# Designing a helical binder for carbon monoxide dehydrogenase subunit G

The binder covers a surface of helices and loops on carbon monoxide dehydrogenase subunit G from Planctomycetota, where exposed hydrophobic side chains lie beside charged ones. It is a 74-residue minibinder that docks mainly through its first helix, with support from its second. All structures here are computed, and each effect comes from comparing predicted interfaces, with nothing measured.

Target sequence, possibly a single domain: MQPFAGERIFALPPDQLWPKLRDAAFLATCIPDGTPRAGATRDRAVCTVRPGFSFMRGTLDVTIEVLGGDESTTLRFSQKSKGIGSSSEVETSLTLTPHEQGTKVVWQAEVKTLSGLLKMVPGGLIRGSANKVIEDVWMGVAKKLV

Starting binder: SREEREEELARLQRKYAIFQIFRAIYRAARRKYRASGSEEDREKYEEVEEILEEMRPEGRELREQIRRLEEERQ

Predicted structure:
């Protein structure tokens, strides 16, 4: 599936922002509609997400794993989701550069795998929905850095 | 407040995206059943159809709620 990308400016400089984004437990707290699970580490965290429709009883488990990166400059991580008859794996890479008194984050995401019901969905709809969630995660990050 | 309105709009848009995903699944399941005629494909199509029918009232309301919030921002 073709990668999708975006960028966002944060008020913290790279040496202060990078440790927050490197922390899987912190990122798990920024997932919209999610509840972080206990036992998170800097390298791995799980968040339980409910879709918000009242008749749906299932939940979605999202696992965030930090894959690596160069301090203050780059990060790579994966998000594996499972539940509600489907699973997915997205890999995201970030590049952080100074921007005024803060940081410009350029991110790129690629859907590595899809299974179950999600395989029936057009790729454009998958990418558009994923992009919206990613933008909302960045909004959550920005609010928690204040 | 403006901030609360923005958060609500984001939440509604995420929920609406789920509804659109199920609509896409429904269309694909229907097409597959129409091509195969198999019992397995019929059962899948009917299961997804039932889920989507339960979603429709909320999905219709979501579209209107999103429209109203977007108009208030202007």
């Amino acid at each position: 599936m073709q990668p999708f990308a975006g960028e966002r400016i944060f008020a913290l400089p790279p040496d202060q922002l990078w440790p927050k984004l490197r922390d899987a437990a912190f990122l798990a707290t920024c997932i919209p509609d999610g509840t972080p699970r206990a036992g998170a580490t800097r390298d791995r965290a799980v968040c339980t997400v409910r879709p918000g429709f009242s008749f749906m009883r299932g939940t979605l488990d999202v696992t965030i794993e930090v894959l690596g990166g160069d301090e203050s400059t780059t990060l790579r991580f994966s998000q594996k989701s499972k539940g509600i008859g489907s699973s997915s794996e997205v890999e995201t890479s970030l590049t952080l550069t100074p921007h005024e008194q803060g940081t410009k984050v350029v991110w790129q995401a690629e859907v590595k795998t899809l299974s179950g019901l999600l395989k029936m969905v057009p790729g454009g709809l998958i990418r558009g929905s994923a992009n919206k969630v990613i933008e909302d995660v960045w909004m959550g990050v920005a609010k928690k850095l204040v | 407040s403006r901030e609360e309105r923005e958060e609500e709009l984001a939440r509604l848009q995420r929920k609406y995206a789920i509804f659109q995903i199920f609509r896409a699944i429904y269309r694909a399941a229907r097409r597959k059943y129409r091509a195969s005629g198999s019992e397995e494909d019929r059962e899948k199509y009917e299961e997804v159809e039932e889920i989507l029918e339960e979603m429709r009232p909320e999905g219709r309301e979501l579209r209107e709620q999103i429209r109203r919030l977007e108009e208030e921002r202007q």

## The charged patch and the aromatic loop

Round 1 makes A10E+K15R. Binder Ala10 only grazes target Lys132, Asp136 and Met139, while Lys15 hydrogen-bonds to the backbone of target Gly52 and rests against Phe53. Predicted affinity falls sharply. No reliable docking emerges, so the contacts cannot say which change is responsible.

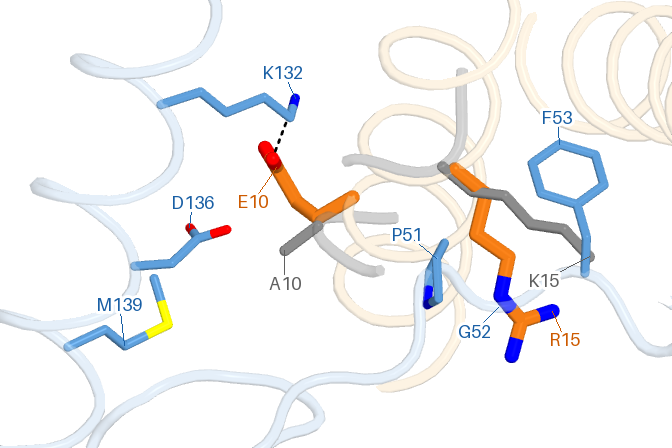
A10E+K15R near target Gly52, Phe53, Lys132 and Asp136, with old side chains gray, new ones orange and target residues blue. Dashes in these pictures mark polar contacts in a single prediction; a bond that most other predictions lack is treated as absent in the text.

Round 2 tries A10S+E54K, replacing the same alanine and a glutamate that lies against target Phe55. The result is a better predicted binder and becomes the best design so far. Binder Ser10 hydrogen-bonds to target Lys132, Lys54 keeps the Phe55 contact, and Gln20 now meets target Leu125. A small hydroxyl plausibly suits the charged patch, though neither change is tested alone.

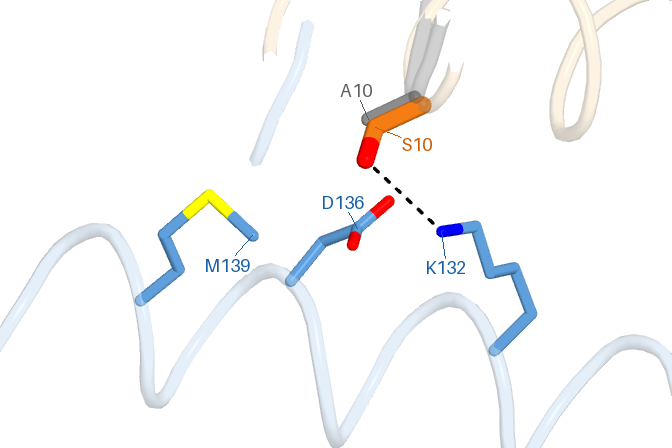
A10S beside target Lys132, Asp136 and Met139.

In round 3, S10E replaces the serine bonded to target Lys132. This is a much poorer predicted binder. The glutamate reaches target Met139 but sits close to Asp136, and binder Gln13 loses its hold on Lys132. Repulsion between the acids is the likely cause, and may also explain round 1.

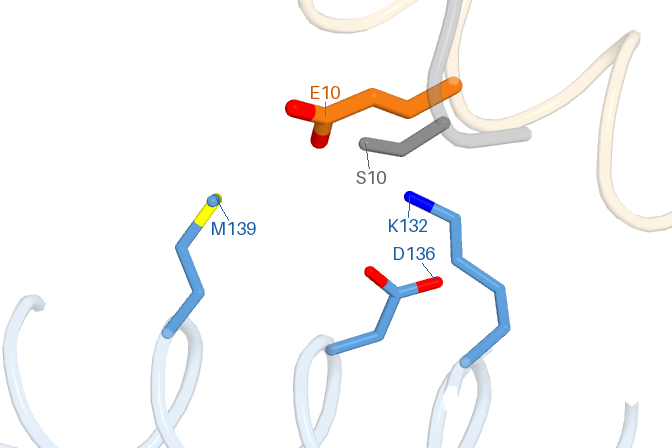
S10E among target Lys132, Asp136 and Met139.

## The hydrophobic face and its borders

Round 4 introduces F22V+K54W, where binder Phe22 touches target Met56 and Lys54 touches Phe55. Predicted affinity falls. The tryptophan meets target Phe55 and Arg57, but the valine makes no lasting contact, and binder Ile25 leaves target Met120. Shortening residue 22 may cost more packing than the tryptophan supplies.

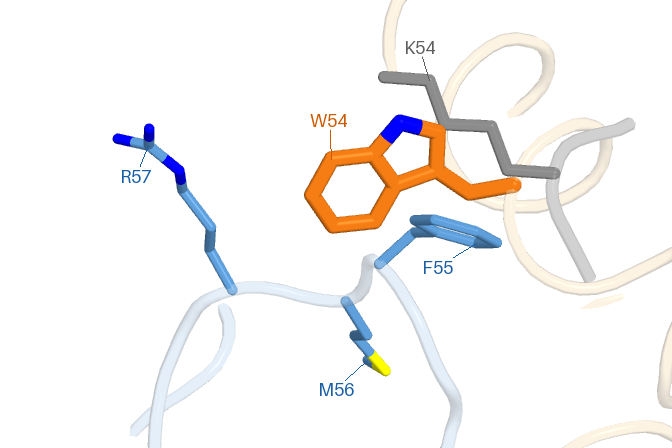
K54W next to target Phe55, Met56 and Arg57.

Round 5 tests I21S+E58Y. Binder Ile21 sits on target Val121 and Leu125, while Glu58 touches target Phe53 and hydrogen-bonds to the Ser54 backbone. Predicted affinity drops steeply. The serine bonds to target Ser129, and the tyrosine bonds to the Gly52 backbone and meets Phe53 and Phe55. However, the binder shifts, breaking links to target Lys132 and Lys143. The new contacts apparently cannot make up for those links and the isoleucine's hydrophobic packing.

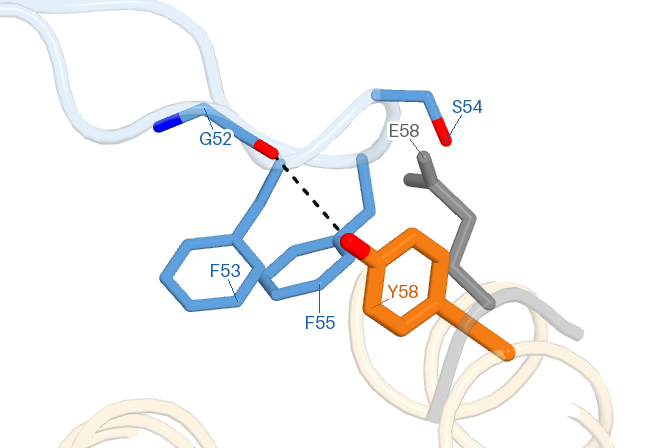
E58Y alongside target Gly52, Phe53, Ser54 and Phe55.

Round 6 combines R14H+M55Y. Binder Arg14 forms salt bridges with target Asp33 and Asp136 and touches Pro32; Met55 nestles against target Phe53, Phe55 and Met56. The design is a far poorer predicted binder, with no dependable placement on the target. Histidine is short and mostly neutral, and tyrosine may crowd the methionine's site, so either could be responsible.

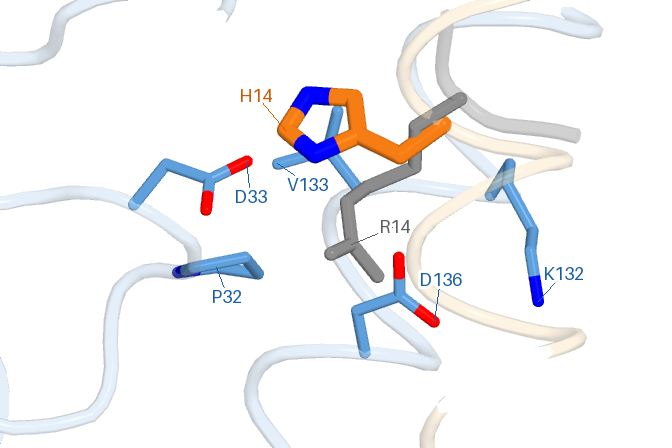
R14H near target Pro32, Asp33 and Asp136.

In round 7, the changes are R11I+A24N+I51L. Binder Arg11 brushes target Asp33, Ala24 skims target Met120, Val121, Pro122 and Leu125, and Ile51 leans on target Phe55. Predicted affinity declines. The asparagine settles against Pro122 and Leu125, but neither of the other new residues holds a contact, and binder Ser10 and Lys15 lose their hydrogen bonds to the target. These scattered losses may outweigh the added packing.

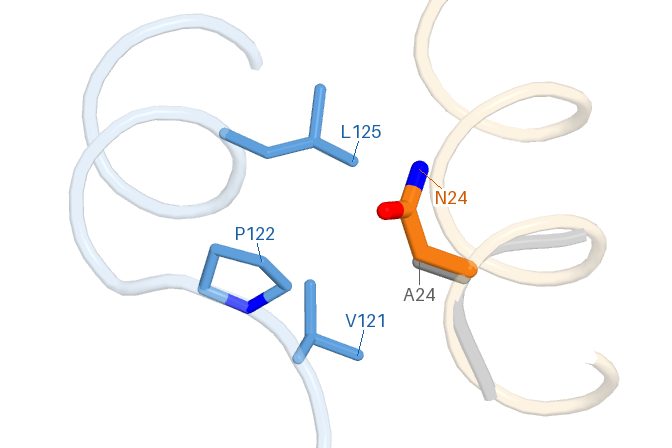
A24N beside target Val121, Pro122 and Leu125.

Round 8 makes R14M+F22Y+I25F, replacing the salt-bridging arginine, the phenylalanine on target Met56 and the isoleucine on target Leu117, Met120 and Val121. This is a poorer predicted binder. The methionine packs against the charged patch without forming salt bridges. Both new rings reach target Ile84, but binder residue 25 gives up Met120 and Val121, and Lys15 loses target Gly52. Extra bulk seems not to repay the lost interactions.

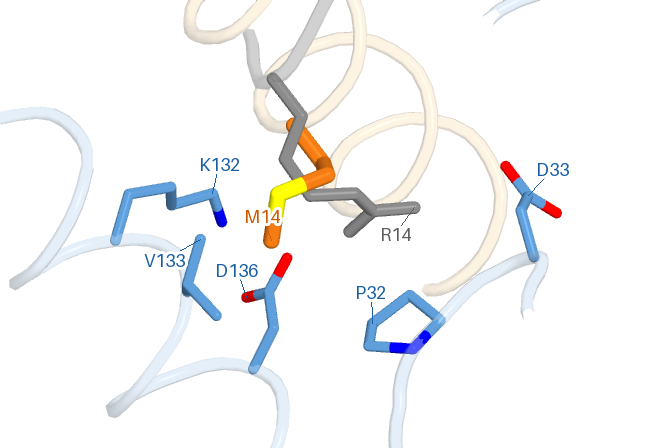
R14M among target Pro32, Asp33, Lys132, Val133 and Asp136.

## Along the target helix bearing Lys132

Round 9 tries E7A+Q13T+F19L. Binder Glu7 pairs with target Lys143, Gln13 hydrogen-bonds to target Lys132, and Phe19 is only just in reach of target Phe53. Predicted affinity is essentially unchanged, and the round 2 design is retained. The salt bridge and hydrogen bond disappear, although the threonine still touches Lys132 and binder Glu58 gains a bond to target Ser54. The lost links may be worth little because water competes for them.

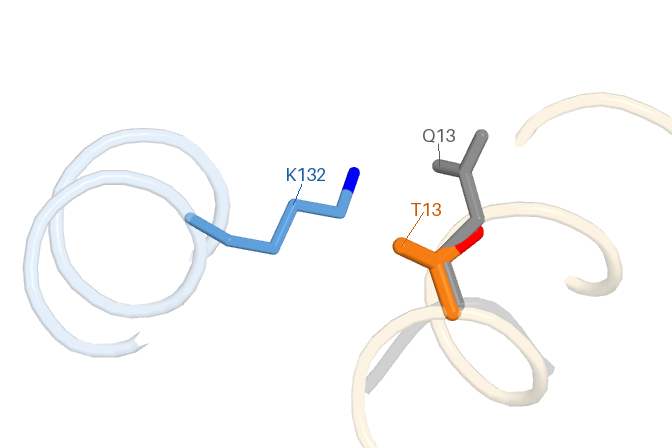
Q13T next to target Lys132.

Round 10 introduces A17L, where the binder's alanine scarcely reaches target Ser129. Predicted affinity rises greatly, making this the best design so far. The leucine packs against target Ser129 and Lys132, and binder Arg14 now also lies against Lys132. Leucine probably fills a gap between the helices: lysine's long hydrocarbon stem offers a packing surface despite its charged tip.

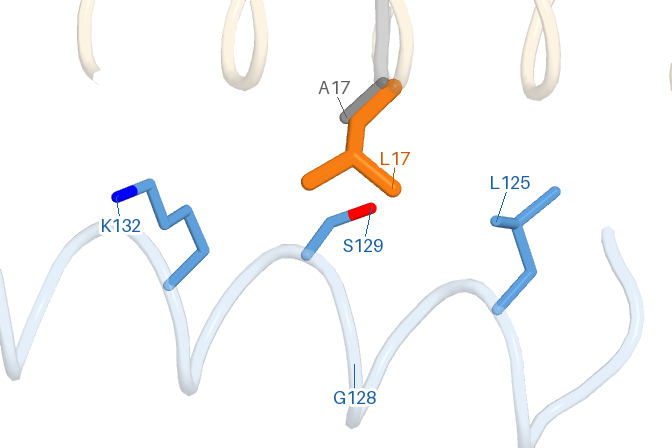
A17L facing target Leu125, Gly128, Ser129 and Lys132.

Round 11 tests R14M alone on this design, removing the arginine that bridges target Asp33 and Asp136 and touches Pro32 and Lys132. Predicted affinity falls. The methionine packs on target Lys132 and Val133, and binder Ser10 adds hydrogen bonds, but the salt bridges are gone. This points to the arginine's charge as an important contribution.

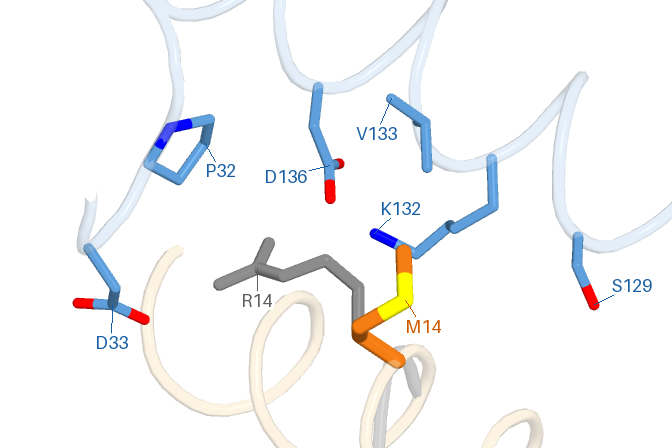
R14M near target Asp33, Lys132, Val133 and Asp136.

## Around target Phe53 and the helical face

In round 12, L62D replaces a binder leucine resting on target Phe53. Predicted affinity holds steady, and the change is not kept. The aspartate makes no stable contact, while binder Ile18 picks up target Pro51. The leucine is probably peripheral, since other binder residues also cover Phe53.

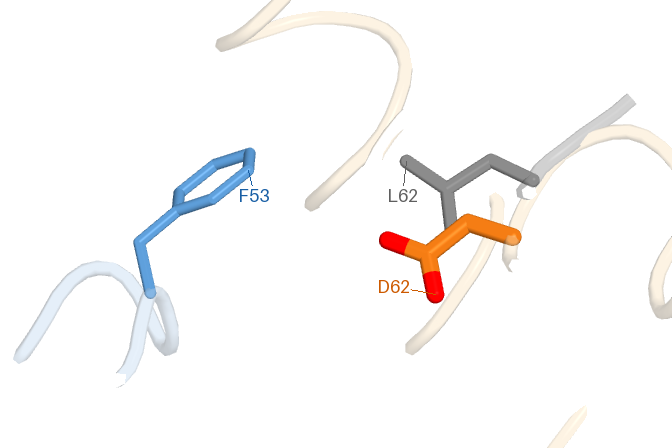
L62D beside target Phe53.

Round 13 combines E7D+L17P+I18L. Binder Glu7 pairs with target Lys143, Leu17 lies on target Ser129 and Lys132, and Ile18 touches target Phe53. A poorer predicted binder results. The aspartate preserves the salt bridge, but the proline loses Lys132 and the new leucine makes only glancing contacts. Reduced packing and proline's tendency to disrupt helices are both plausible reasons.

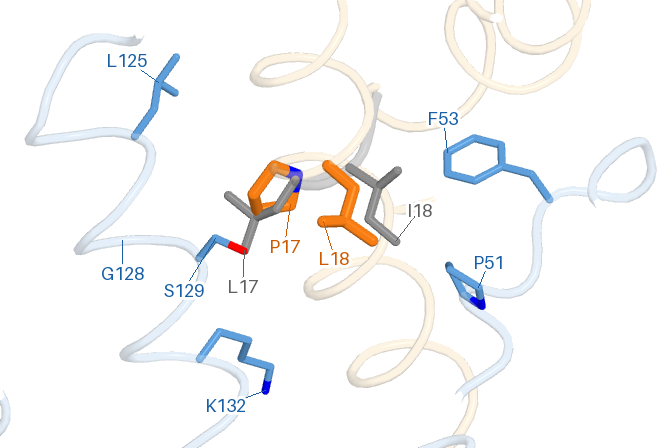
L17P+I18L near target Pro51, Phe53, Ser129 and Lys132.

Round 14 makes I18V+Q20L+K44L. Binder Ile18 touches target Phe53, Gln20 touches target Leu125, and Lys44, on the second helix, has no persistent target contact. Predicted affinity rises, and this becomes the best design so far. Binder Val18 and Leu20 keep the same partners, Leu44 reaches target Met120, and Ser10 gains a bond to target Asp136. Matching hydrophobic target residues with leucines likely helps, though the changes cannot be credited separately.

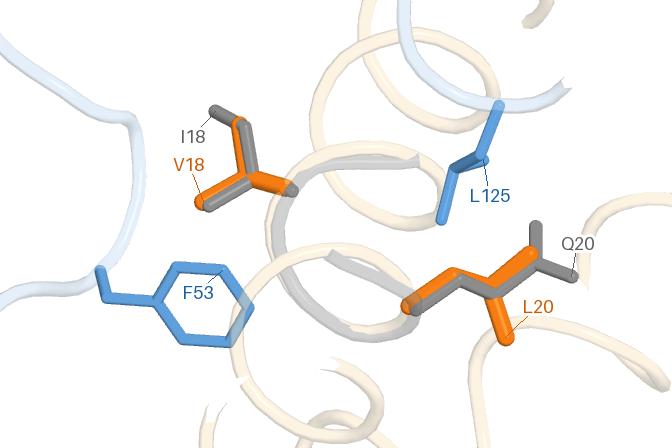
I18V+Q20L against target Phe53 and Leu125.

## The acidic pair and the Met120 edge

Round 15 tries R14I, again replacing the arginine held between target Asp33 and Asp136. Predicted affinity falls. The isoleucine retains only the contact with target Lys132. As with methionine, a hydrophobic side chain seems unable to stand in for a positive charge facing these acids.

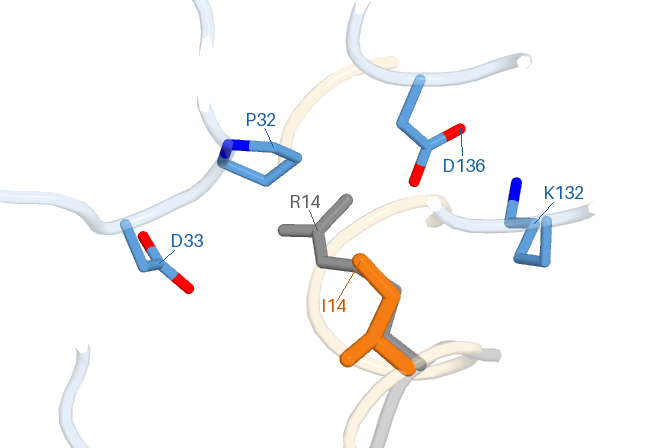
R14I among target Pro32, Asp33, Lys132 and Asp136.

Round 16 tests A28S, at a binder alanine touching target Met120. Predicted affinity stays about the same, so the alanine remains. Serine keeps the contact, suggesting that either small side chain fits here.

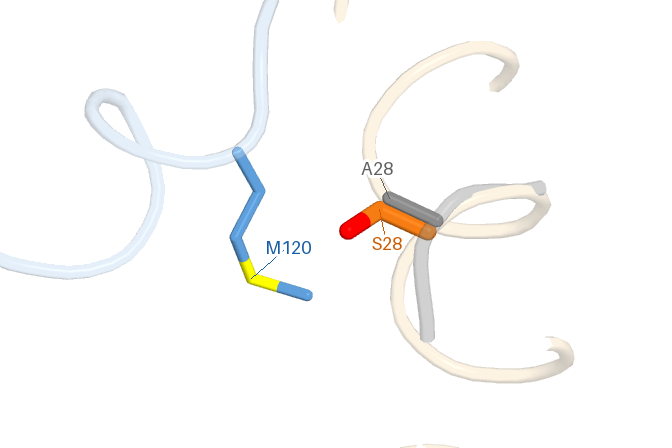
A28S next to target Met120.

## The whole interface

The best design overall comes from round 14 and carries A10S+A17L+I18V+Q20L+K44L+E54K. It is a much better predicted binder than the start, and its interface is modelled with confidence.

Final binder: SREEREEELSRLQRKYLVFLIFRAIYRAARRKYRASGSEEDRELYEEVEEILEKMRPEGRELREQIRRLEEERQ

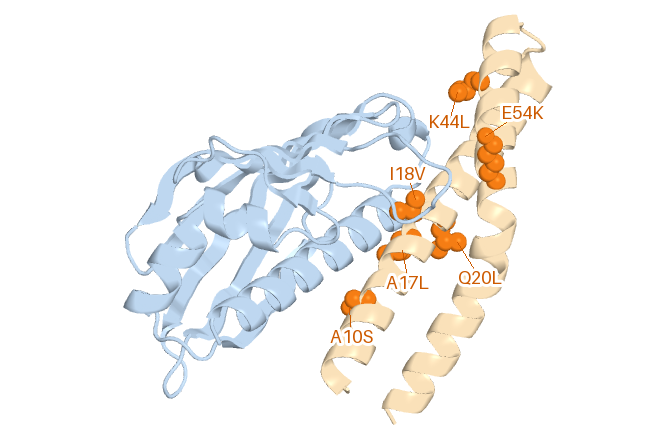
The whole final complex, with the target pale blue, the binder pale orange and side chains that differ from the start as orange spheres.

At the charged patch, the predictions favor arginine at binder position 14, bridging target Asp33 and Asp136, and leucine at 17, packed against target Ser129 and Lys132. Single changes support both. Position 10 suits a small hydrogen-bonding serine.

Elsewhere, the evidence comes mostly from combined changes. It favors aliphatic side chains at binder positions 20, 21, 25 and 44, covering target Leu117, Met120, Val121 and Leu125. Binder Val18, Phe22, Ile51 and Met55 provide hydrophobic cover for target Phe53, Phe55 and Met56, with Lys15 bonding to the target Gly52 backbone. Binder positions 7, 13, 19, 28 and 62 tolerate the replacements tried.

The predictions argue against glutamate at binder position 10, an uncharged residue at 14 and, less directly, proline at 17 or shrinking the hydrophobic residues at 21 and 22. Added bulk is favored where it appears to fill a gap while leaving the surrounding contacts intact.